# Mutating a minibinder against a Thermoanaerobacter MIP18 family-like protein

A phenylalanine on one of the target's helices was the landmark of this site, offering its aromatic ring to the binder beside a loop of mixed hydrophobic and acidic character. The target was a MIP18 family-like domain-containing protein from Thermoanaerobacter, possibly just one domain of it. All structures and outcomes here were computed rather than measured, so real binding may differ.

Target sequence: MESEEFLDFAPIKFVGIDDKEEQNRIIDVLMSVVDPEIGIDIINLGLVYEIHKEDNKLYIIMTLTALGCPLADVLSNEVKNEVLSIGDYSEVEVKIVYSPPWDHDRLSSFARMELGL

Starting 71-residue minibinder: SAERRERRFEHALANAEFAFKKALKESRDEEIRRRLKRAYDETVEEIERDPPEGMRFARELLRAVRRIAAQ

Co-folded model of the target and the binder:
């Protein structure tokens, strides 16, 4: 088994969260957030760059696949709501960043298969 | 809406099935392979018995596959 390939989601930088189970719980709920234009979740698309925890507040730093996506607010609200649903965090802030720009190399194996790449 | 809910279920199931097939194909350990197959078979049965809960079962399968494959 190739554990590294199986866990081949684009790397997410976790700051203030060293517990793998906590990291995985956050990733799991974020897999429920689907980009409605592409039909693939934001984890498999590689849109999430960093997740920072300060006290019990989370900051989720993510991007979009294309400039000018009209659904940025919708995705941000879904991310916030899904992470809050875990019940462990007092506040969740989502920051959409445009640098570094998203790159198709961040697509997971699942995402590549779904897109026919 | 009902269409959105069905689409999200289909996505969650596809994600879990892809992970299952990949883990099964790549596993060198017969015990891990048996645990993967059991998890998949149980999920199929659960979805058949209680279709409205299918999304939850699909998410649980993905989590189980990731845990089993990491061992």
């Amino acid at each position: 088994m190739e554990s590294e390939e199986f866990l081949d989601f684009a790397p997410i930088k976790f700051v203030g969260i060293d517990d793998k189970e906590e990291q995985n719980r956050i990733i799991d709920v974020l897999m429920s957030v689907v980009d409605p234009e592409i039909g693939i979740d934001i984890i498999n698309l590689g849109l999430v760059y960093e997740i920072h925890k300060e006290d019990n507040k989370l900051y989720i730093i993510m991007t979009l696949t294309a400039l000018g996506c009209p659904l940025a607010d919708v995705l941000s609200n879904e991310v916030k709501n899904e992470v809050l649903s875990i019940g462990d965090y007092s506040e969740v802030e989502v920051k959409i960043v445009y640098s570094p720009p998203w790159d198709h190399d961040r697509l997971s194996s699942f995402a590549r298969m779904e897109l026919g790449l | 809406s009902a269409e959105r809910r069905e689409r999200r279920f289909e996505h969650a199931l596809a994600n879990a099935e892809f992970a299952f097939k990949k883990a099964l194909k790549e596993s060198r350990d017969e015990e891990i392979r048996r645990r993967l197959k059991r998890a998949y078979d149980e999920t199929v049965e659960e979805i058949e018995r209680d279709p409205p809960e299918g999304m939850r079962f699909a998410r649980e399968l993905l989590r189980a596959v990731r845990r089993i494959a990491a061992q």

That phenylalanine, target Phe110, initially met His11, Ala14, Asn15 and Phe18 on binder helix 1. Binder helix 3 lay against target Phe6, Asp28, Met31 and Ser32. A script chose the mutations, and each mutant was built from and compared with the best design so far, called the incumbent.

## 1. H11N

H11N, in binder helix 1, came out ahead in the prediction and became the incumbent. His11 had rested against target Val34, Ile40, Asp41 and Phe110, hydrogen bonding to Asp41 and to the backbone at Gly39 and Asp41. Asn11 gave up Phe110 and Gly39 but kept the rest, while binder Arg7 gained contact with target Pro36. A compact amide may fit this loop more comfortably than a ring while still satisfying Asp41.

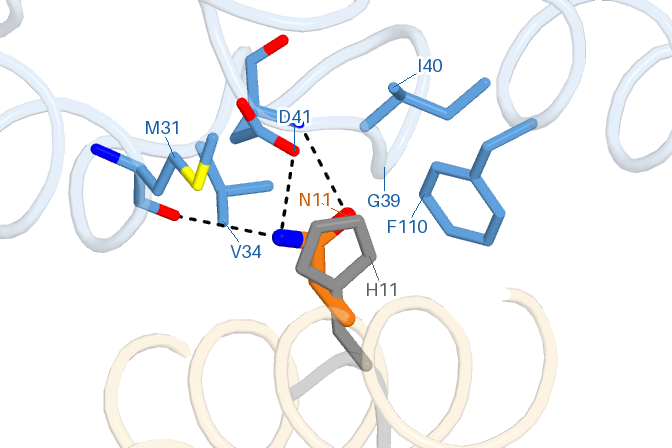
H11N, with the old side chain in gray, the new one in orange and target residues, including Val34, Ile40, Asp41 and Phe110, in blue. In every panel, a dashed line is a polar contact in that particular model; some don't hold up in repeat predictions, and the text doesn't count them.

## 2. R66K

R66K, in helix 3, was predicted to weaken binding greatly and was discarded. Arg66 had leaned on target Ser3 and Leu7 and formed a salt bridge with Asp28. With lysine, the binder could not be placed reliably. Since the charge was preserved, arginine's reach and broad guanidinium group probably mattered.

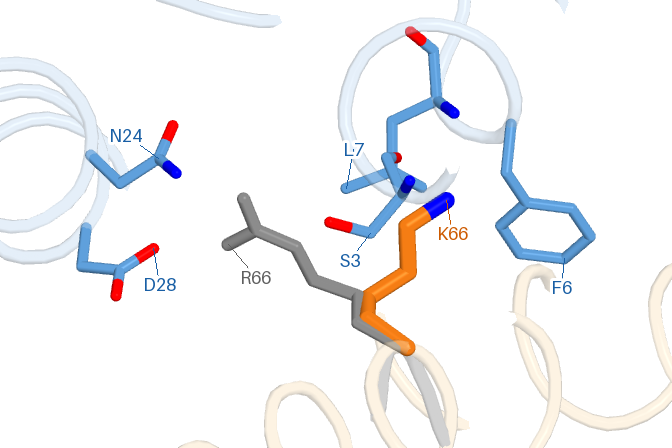
R66K laid onto the earlier pose, with target Ser3, Phe6, Leu7 and Asp28.

## 3. A14R and R35Q

Together, A14R and R35Q outperformed the incumbent in silico, and both were kept. In helix 1, Arg14 retained alanine's contact with target Phe110 and added a salt bridge to Glu114. Position 35, in helix 2, had no lasting target contact before or after. The salt bridge was a tempting explanation, but this mutant could not separate the two mutations.

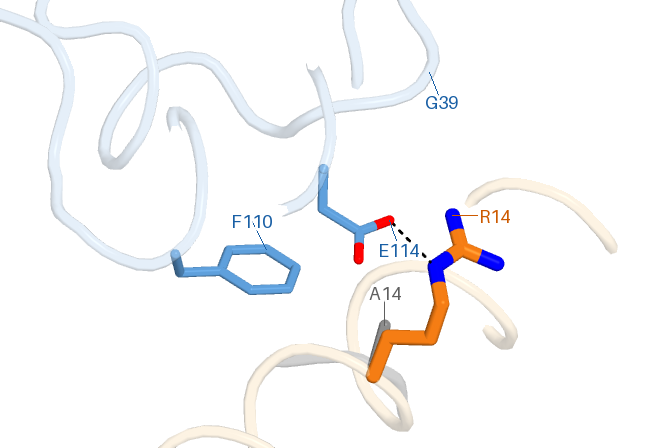
A14R beside target Gly39, Phe110 and Glu114.

## 4. M55E

The predicted effect of M55E, in helix 3, was positive, so it was carried forward. Met55 had only grazed target Ser32, whereas Glu55 hydrogen bonded to it. Binder Arg8 meanwhile lost its bond to that serine's backbone. A carboxylate is a good acceptor for a hydroxyl, which plausibly suited this polar spot better than methionine did.

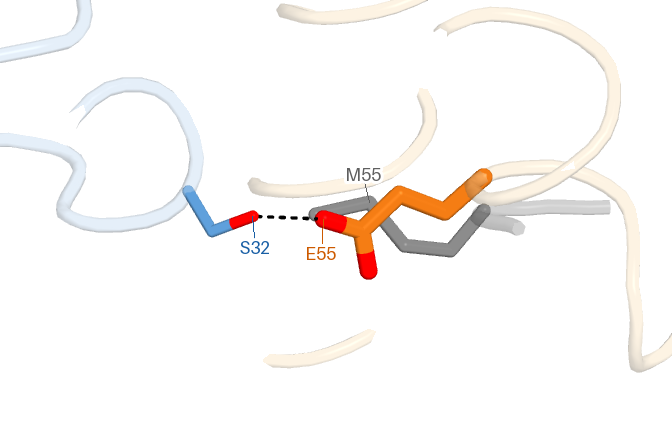
M55E next to target Ser32.

## 5. R8H

R8H, in helix 1, came out behind in the prediction, and Arg8 stayed. Arginine had contacted target Ser32 and formed a salt bridge with Glu82; histidine instead bonded to the Ser32 backbone and touched Val34. Binder Arg7 gained contact with target Val34 and Gly39, and binder Leu62 with Met31, but Glu55 lost its bond to Ser32. The added packing apparently did not make up for the lost polar interactions.

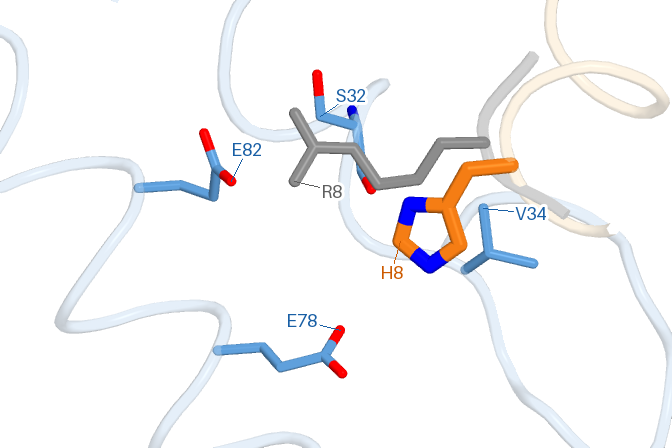
R8H among target Ser32, Val34, Glu78 and Glu82.

## 6. R5E

R5E left the prediction essentially unchanged and was not adopted. Neither side chain at this helix 1 position engaged the target consistently, which probably explains why even a charge reversal was tolerated.

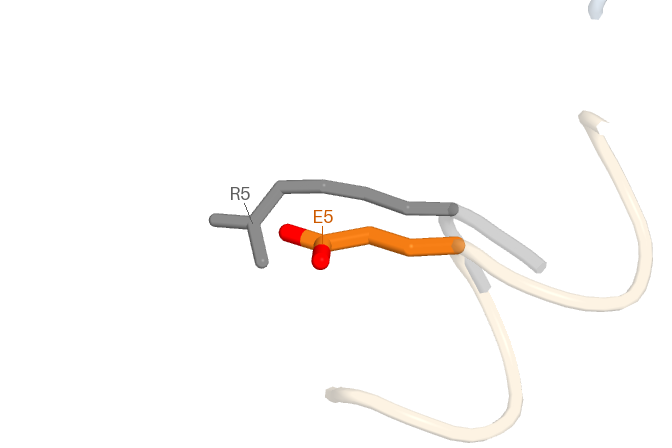
R5E, with no target residue near enough to draw.

## 7. N11H, R14A and N15M

The helix 1 combination of N11H, R14A and N15M underperformed badly in silico and was dropped. His11 regained target Phe110 but lacked asparagine's bond to the Asp41 backbone. Ala14 lost the Glu114 salt bridge, and Met15 reached target Met31 as well as Phe110.

Elsewhere, binder Leu62 gained Met31, but Arg7 left target Pro36, Ala19 left target Phe6, and Lys22 lost its bond to the Phe6 backbone. Histidine had already looked less favorable at position 11, though the drop could not be assigned to any one mutation.

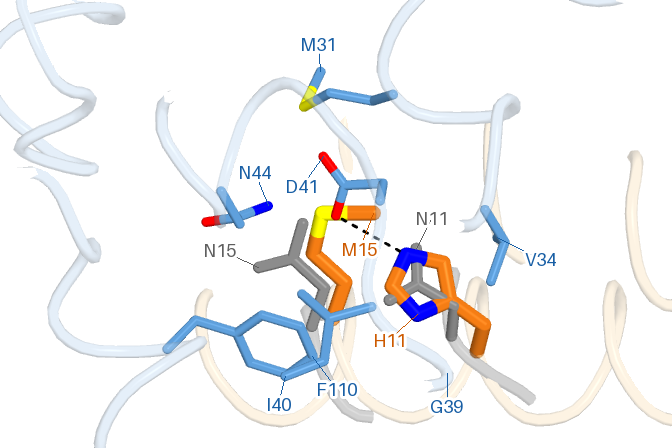
N11H and N15M, with target Met31, Val34, Ile40, Asp41 and Phe110.

## 8. E26N, E55R and L62P

E26N, E55R and L62P were together predicted to diminish binding sharply, so the incumbent stood. Glu26 in helix 1 had brushed target Phe6. In helix 3, Glu55 had bonded to target Ser32, and Leu62 had lightly touched Leu7 and Met31. The mutant gave no trustworthy binding arrangement. Proline, which interrupts a helix's backbone hydrogen bonding, was a natural suspect, but the other mutations may have contributed.

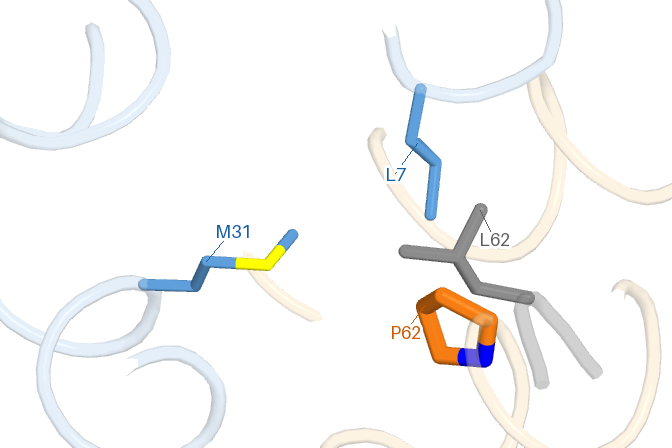
L62P near target Leu7 and Met31.

## 9. R14A

R14A alone finished level with the incumbent in the prediction, and Arg14 was retained. Alanine still touched target Phe110 but could not pair with Glu114. That salt bridge therefore seemed dispensable, which cast doubt on it as the reason for either the gain in mutant 3 or the loss in mutant 7.

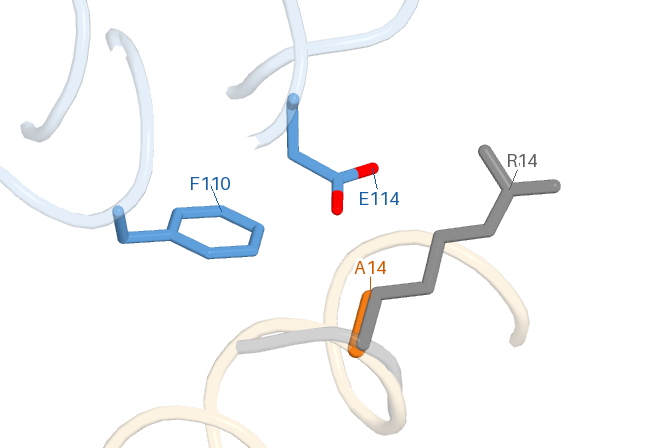
R14A with target Phe110 and Glu114.

## 10. R14K

The predicted effect of R14K was neutral, leaving the incumbent in place. Lysine preserved both the contact with target Phe110 and the Glu114 salt bridge, although binder Ala19 lost touch with target Phe6. The swap that had been so costly at position 66 was tolerated here, so whether a mutation is conservative depends on its setting.

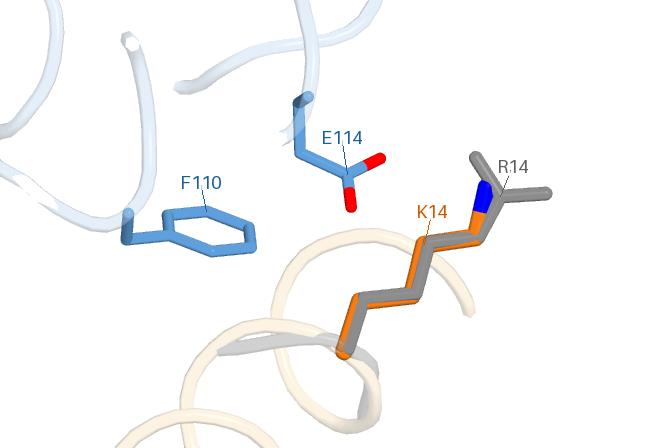
R14K with target Phe110 and Glu114.

## 11. N15L, E26Q and E31G

The mutant carrying N15L, E26Q and E31G was predicted to strengthen binding and became the incumbent. Leu15 lay against target Phe110, as asparagine had, and Gln26 settled against target Phe6, which glutamate had only skimmed. Position 31, in helix 2, remained without a stable target contact. Binder Arg4 also gained a salt bridge to target Glu82, and Arg66 gained contact with Phe6.

A hydrophobic leucine and an uncharged glutamine could each be a better neighbor for an aromatic ring, but none of the three mutations was isolated.

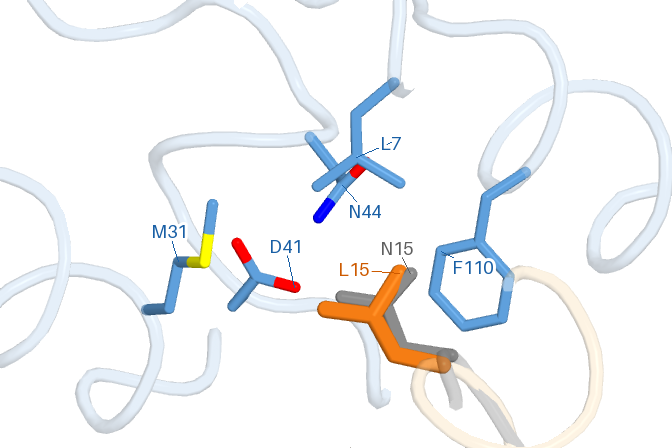
N15L amid target Leu7, Met31, Asp41, Asn44 and Phe110.

## 12. K22L

K22L, in helix 1, came out far behind in the prediction and was rejected. Lys22 had lain against target Phe6 while hydrogen bonding to its backbone, and the leucine mutant had no dependable placement. Leucine offers a greasy surface but no side-chain donor, suggesting that lysine's amine helped hold this part of the target.

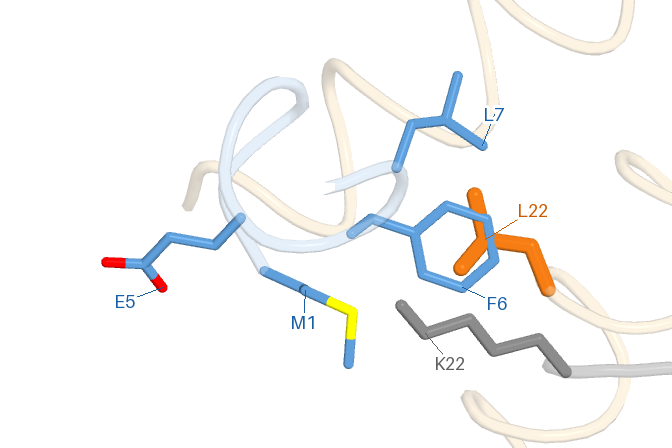
K22L superimposed on the earlier pose, with target Met1, Glu5, Phe6 and Leu7.

## 13. N11H, R14S and L15F

For N11H, R14S and L15F, the predicted effect was strongly negative, and none was kept. Asn11 had held the target loop around Asp41, while Arg14 and Leu15 had both met Phe110. The mutant's position on the target was too uncertain to read new contacts. Rings at positions 11 and 15, one helical turn apart, might have crowded the interface, but that was only a guess.

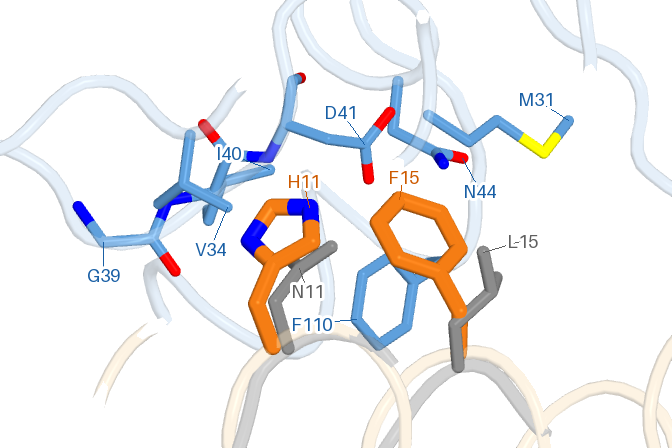
N11H and L15F laid onto the earlier pose, with target Met31, Val34, Ile40, Asp41 and Phe110.

## 14. E17T

E17T, in helix 1, underperformed by a wide margin in silico, so Glu17 stayed. Neither residue made a persistent target contact, yet the binder shifted, separating its Arg4 from target Glu82 and its Ala69 from target Phe6. Local contacts did not explain this. Beta-branched threonine is less suited to helices and may have disturbed the binder's own structure.

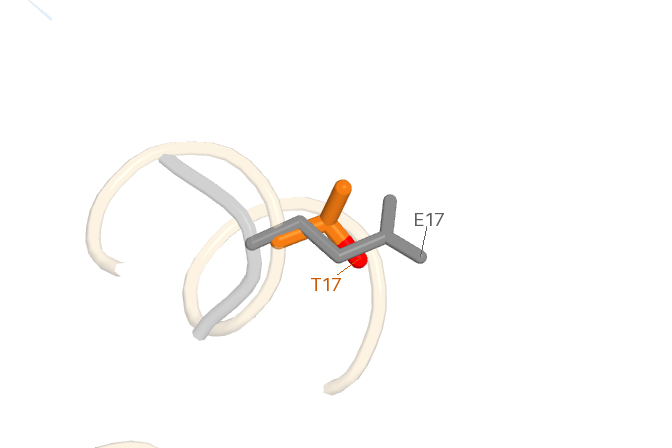
E17T, with no target residue within drawing distance.

## 15. R38E

R38E made no appreciable difference to the prediction and was not carried forward. This helix 2 position had no regular partner on the target with either charge, consistent with its indifference to the swap.

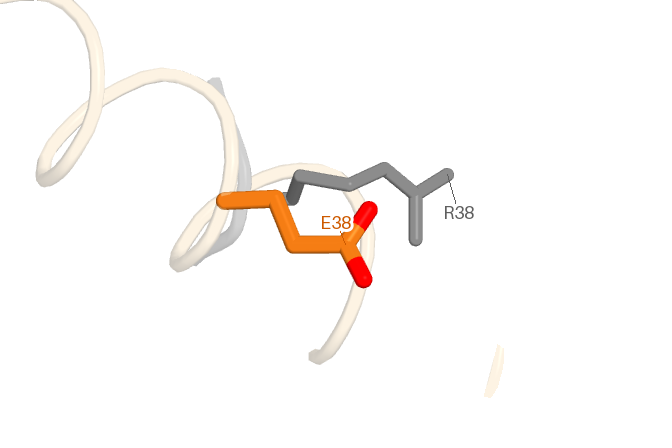
R38E, with no target residue close enough to show.

## 16. L15M

L15M was predicted to diminish binding, and Leu15 remained. Methionine kept the contact with target Phe110 and added Met31, but binder Arg66 and Ala69 both lost target Phe6. Mutant 7, which also carried Met15, had likewise lost Phe6 contacts. The longer side chain may have gained its local contact at the expense of the fit farther along.

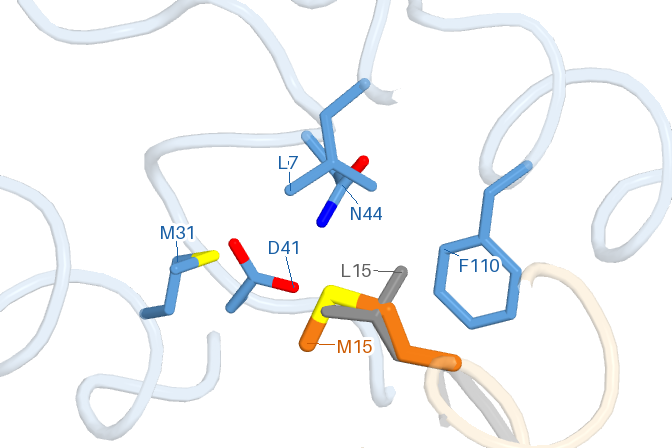
L15M surrounded by target Leu7, Met31, Asp41, Asn44 and Phe110.

## 17. R59T

With R59T, in helix 3, the design fell far behind in the prediction, and the incumbent held. Arg59 had made only glancing contact with target Ser32, yet the mutant could not be positioned with confidence. So faint a contact did not explain the result; lost positive charge or a less stable helix were both possibilities.

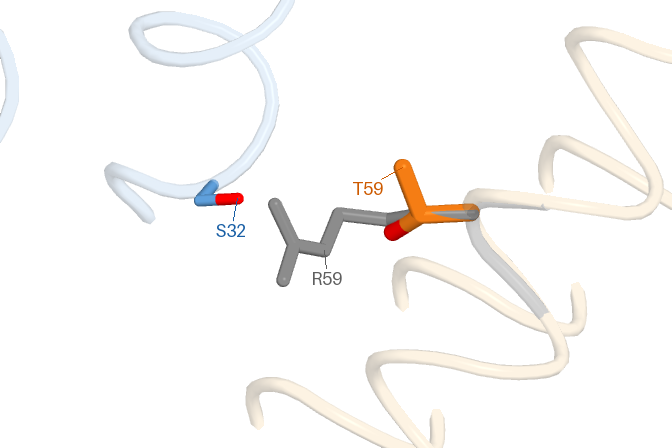
R59T overlaid on the earlier pose, beside target Ser32.

## 18. F18H

F18H, in helix 1, was predicted to weaken binding severely and was set aside. Phe18 had nestled against target Ser109, Phe110 and Met113. Histidine kept the latter two but lost Ser109, while binder Val65 and Arg66 lost target Phe6. This largely hydrophobic patch seemed to prefer the bigger, nonpolar ring.

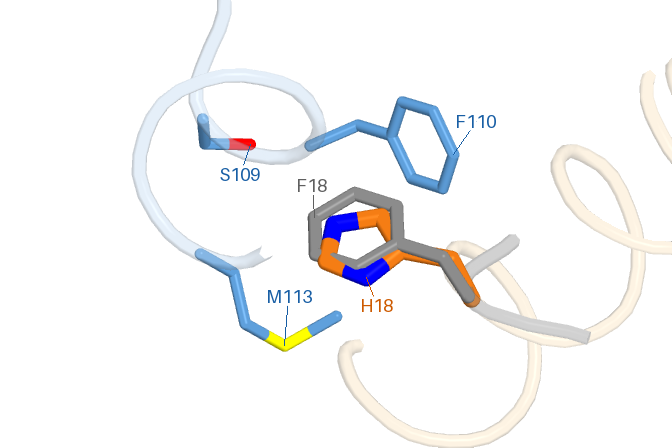
F18H against target Ser109, Phe110 and Met113.

## 19. R63N

R63N, in helix 3, had a large negative predicted effect and was not kept. Arg63 had only just reached target Asp28 in the incumbent, and asparagine found no consistent partner. The binder moved, with Asn11 losing its packing against target Asp41 and Arg66 leaving Phe6 and Leu7. A long, positive side chain near Asp28 may have helped orient helix 3 even without close contact.

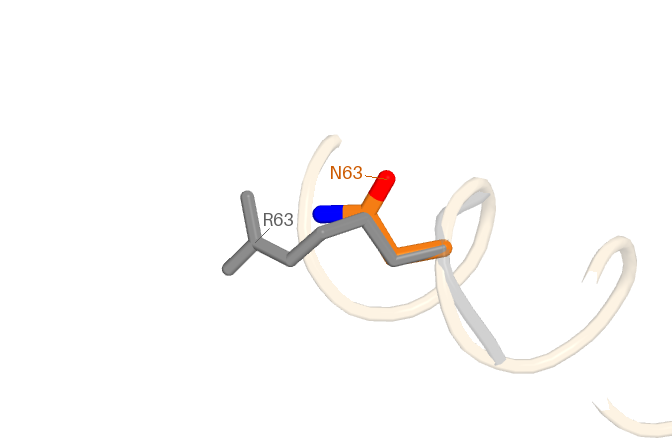
R63N, with the old binder laid onto the new pose and no target residue near enough to draw.

## The final design and what the target wants

The best design was mutant 11, which came out far ahead of the start in the prediction and had a confidently modelled interface. It carried H11N, A14R, N15L, E26Q, E31G, R35Q and M55E.

Final sequence: SAERRERRFENALRLAEFAFKKALKQSRDEGIRRQLKRAYDETVEEIERDPPEGERFARELLRAVRRIAAQ

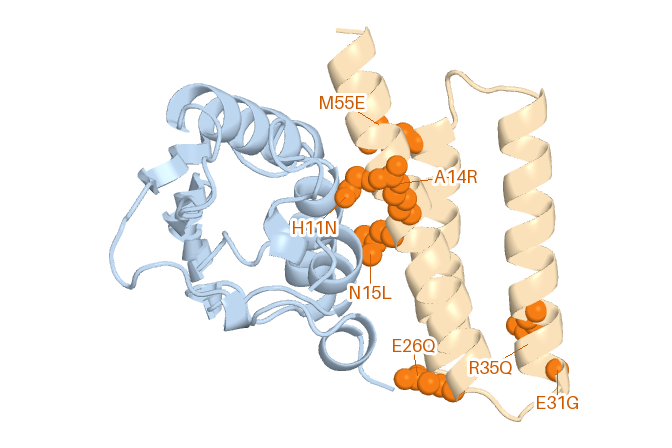
The whole final complex, with the target in pale blue, the binder in pale orange and side chains that differ from the start as orange spheres.

On binder helix 1, the predictions favored a compact hydrogen-bonding Asn11 for the target loop around Asp41, and a nonpolar aromatic Phe18 against target Phe110 and Met113. Beside Phe110, leucine was preferred to methionine at position 15, while position 14 accepted alanine, lysine or arginine. At the polar edge, they favored Arg8 near target Glu82 and an acceptor, Glu55, for target Ser32.

Target Phe6 was the other aromatic anchor, surrounded by binder Ala19, Lys22, Ala23, Gln26, Val65, Arg66 and Ala69. Here the predictions favored long side chains that combined packing with a polar bond: Lys22 to the Phe6 backbone, and Arg66, rather than lysine, to target Asp28.

They argued against histidine at binder positions 8, 11 and 18, against leucine at 22 and, less certainly, against proline within helix 3. Sparse contact was no guarantee that a position was free to change, since threonine at 17 or 59 and asparagine at 63 all carried large predicted costs.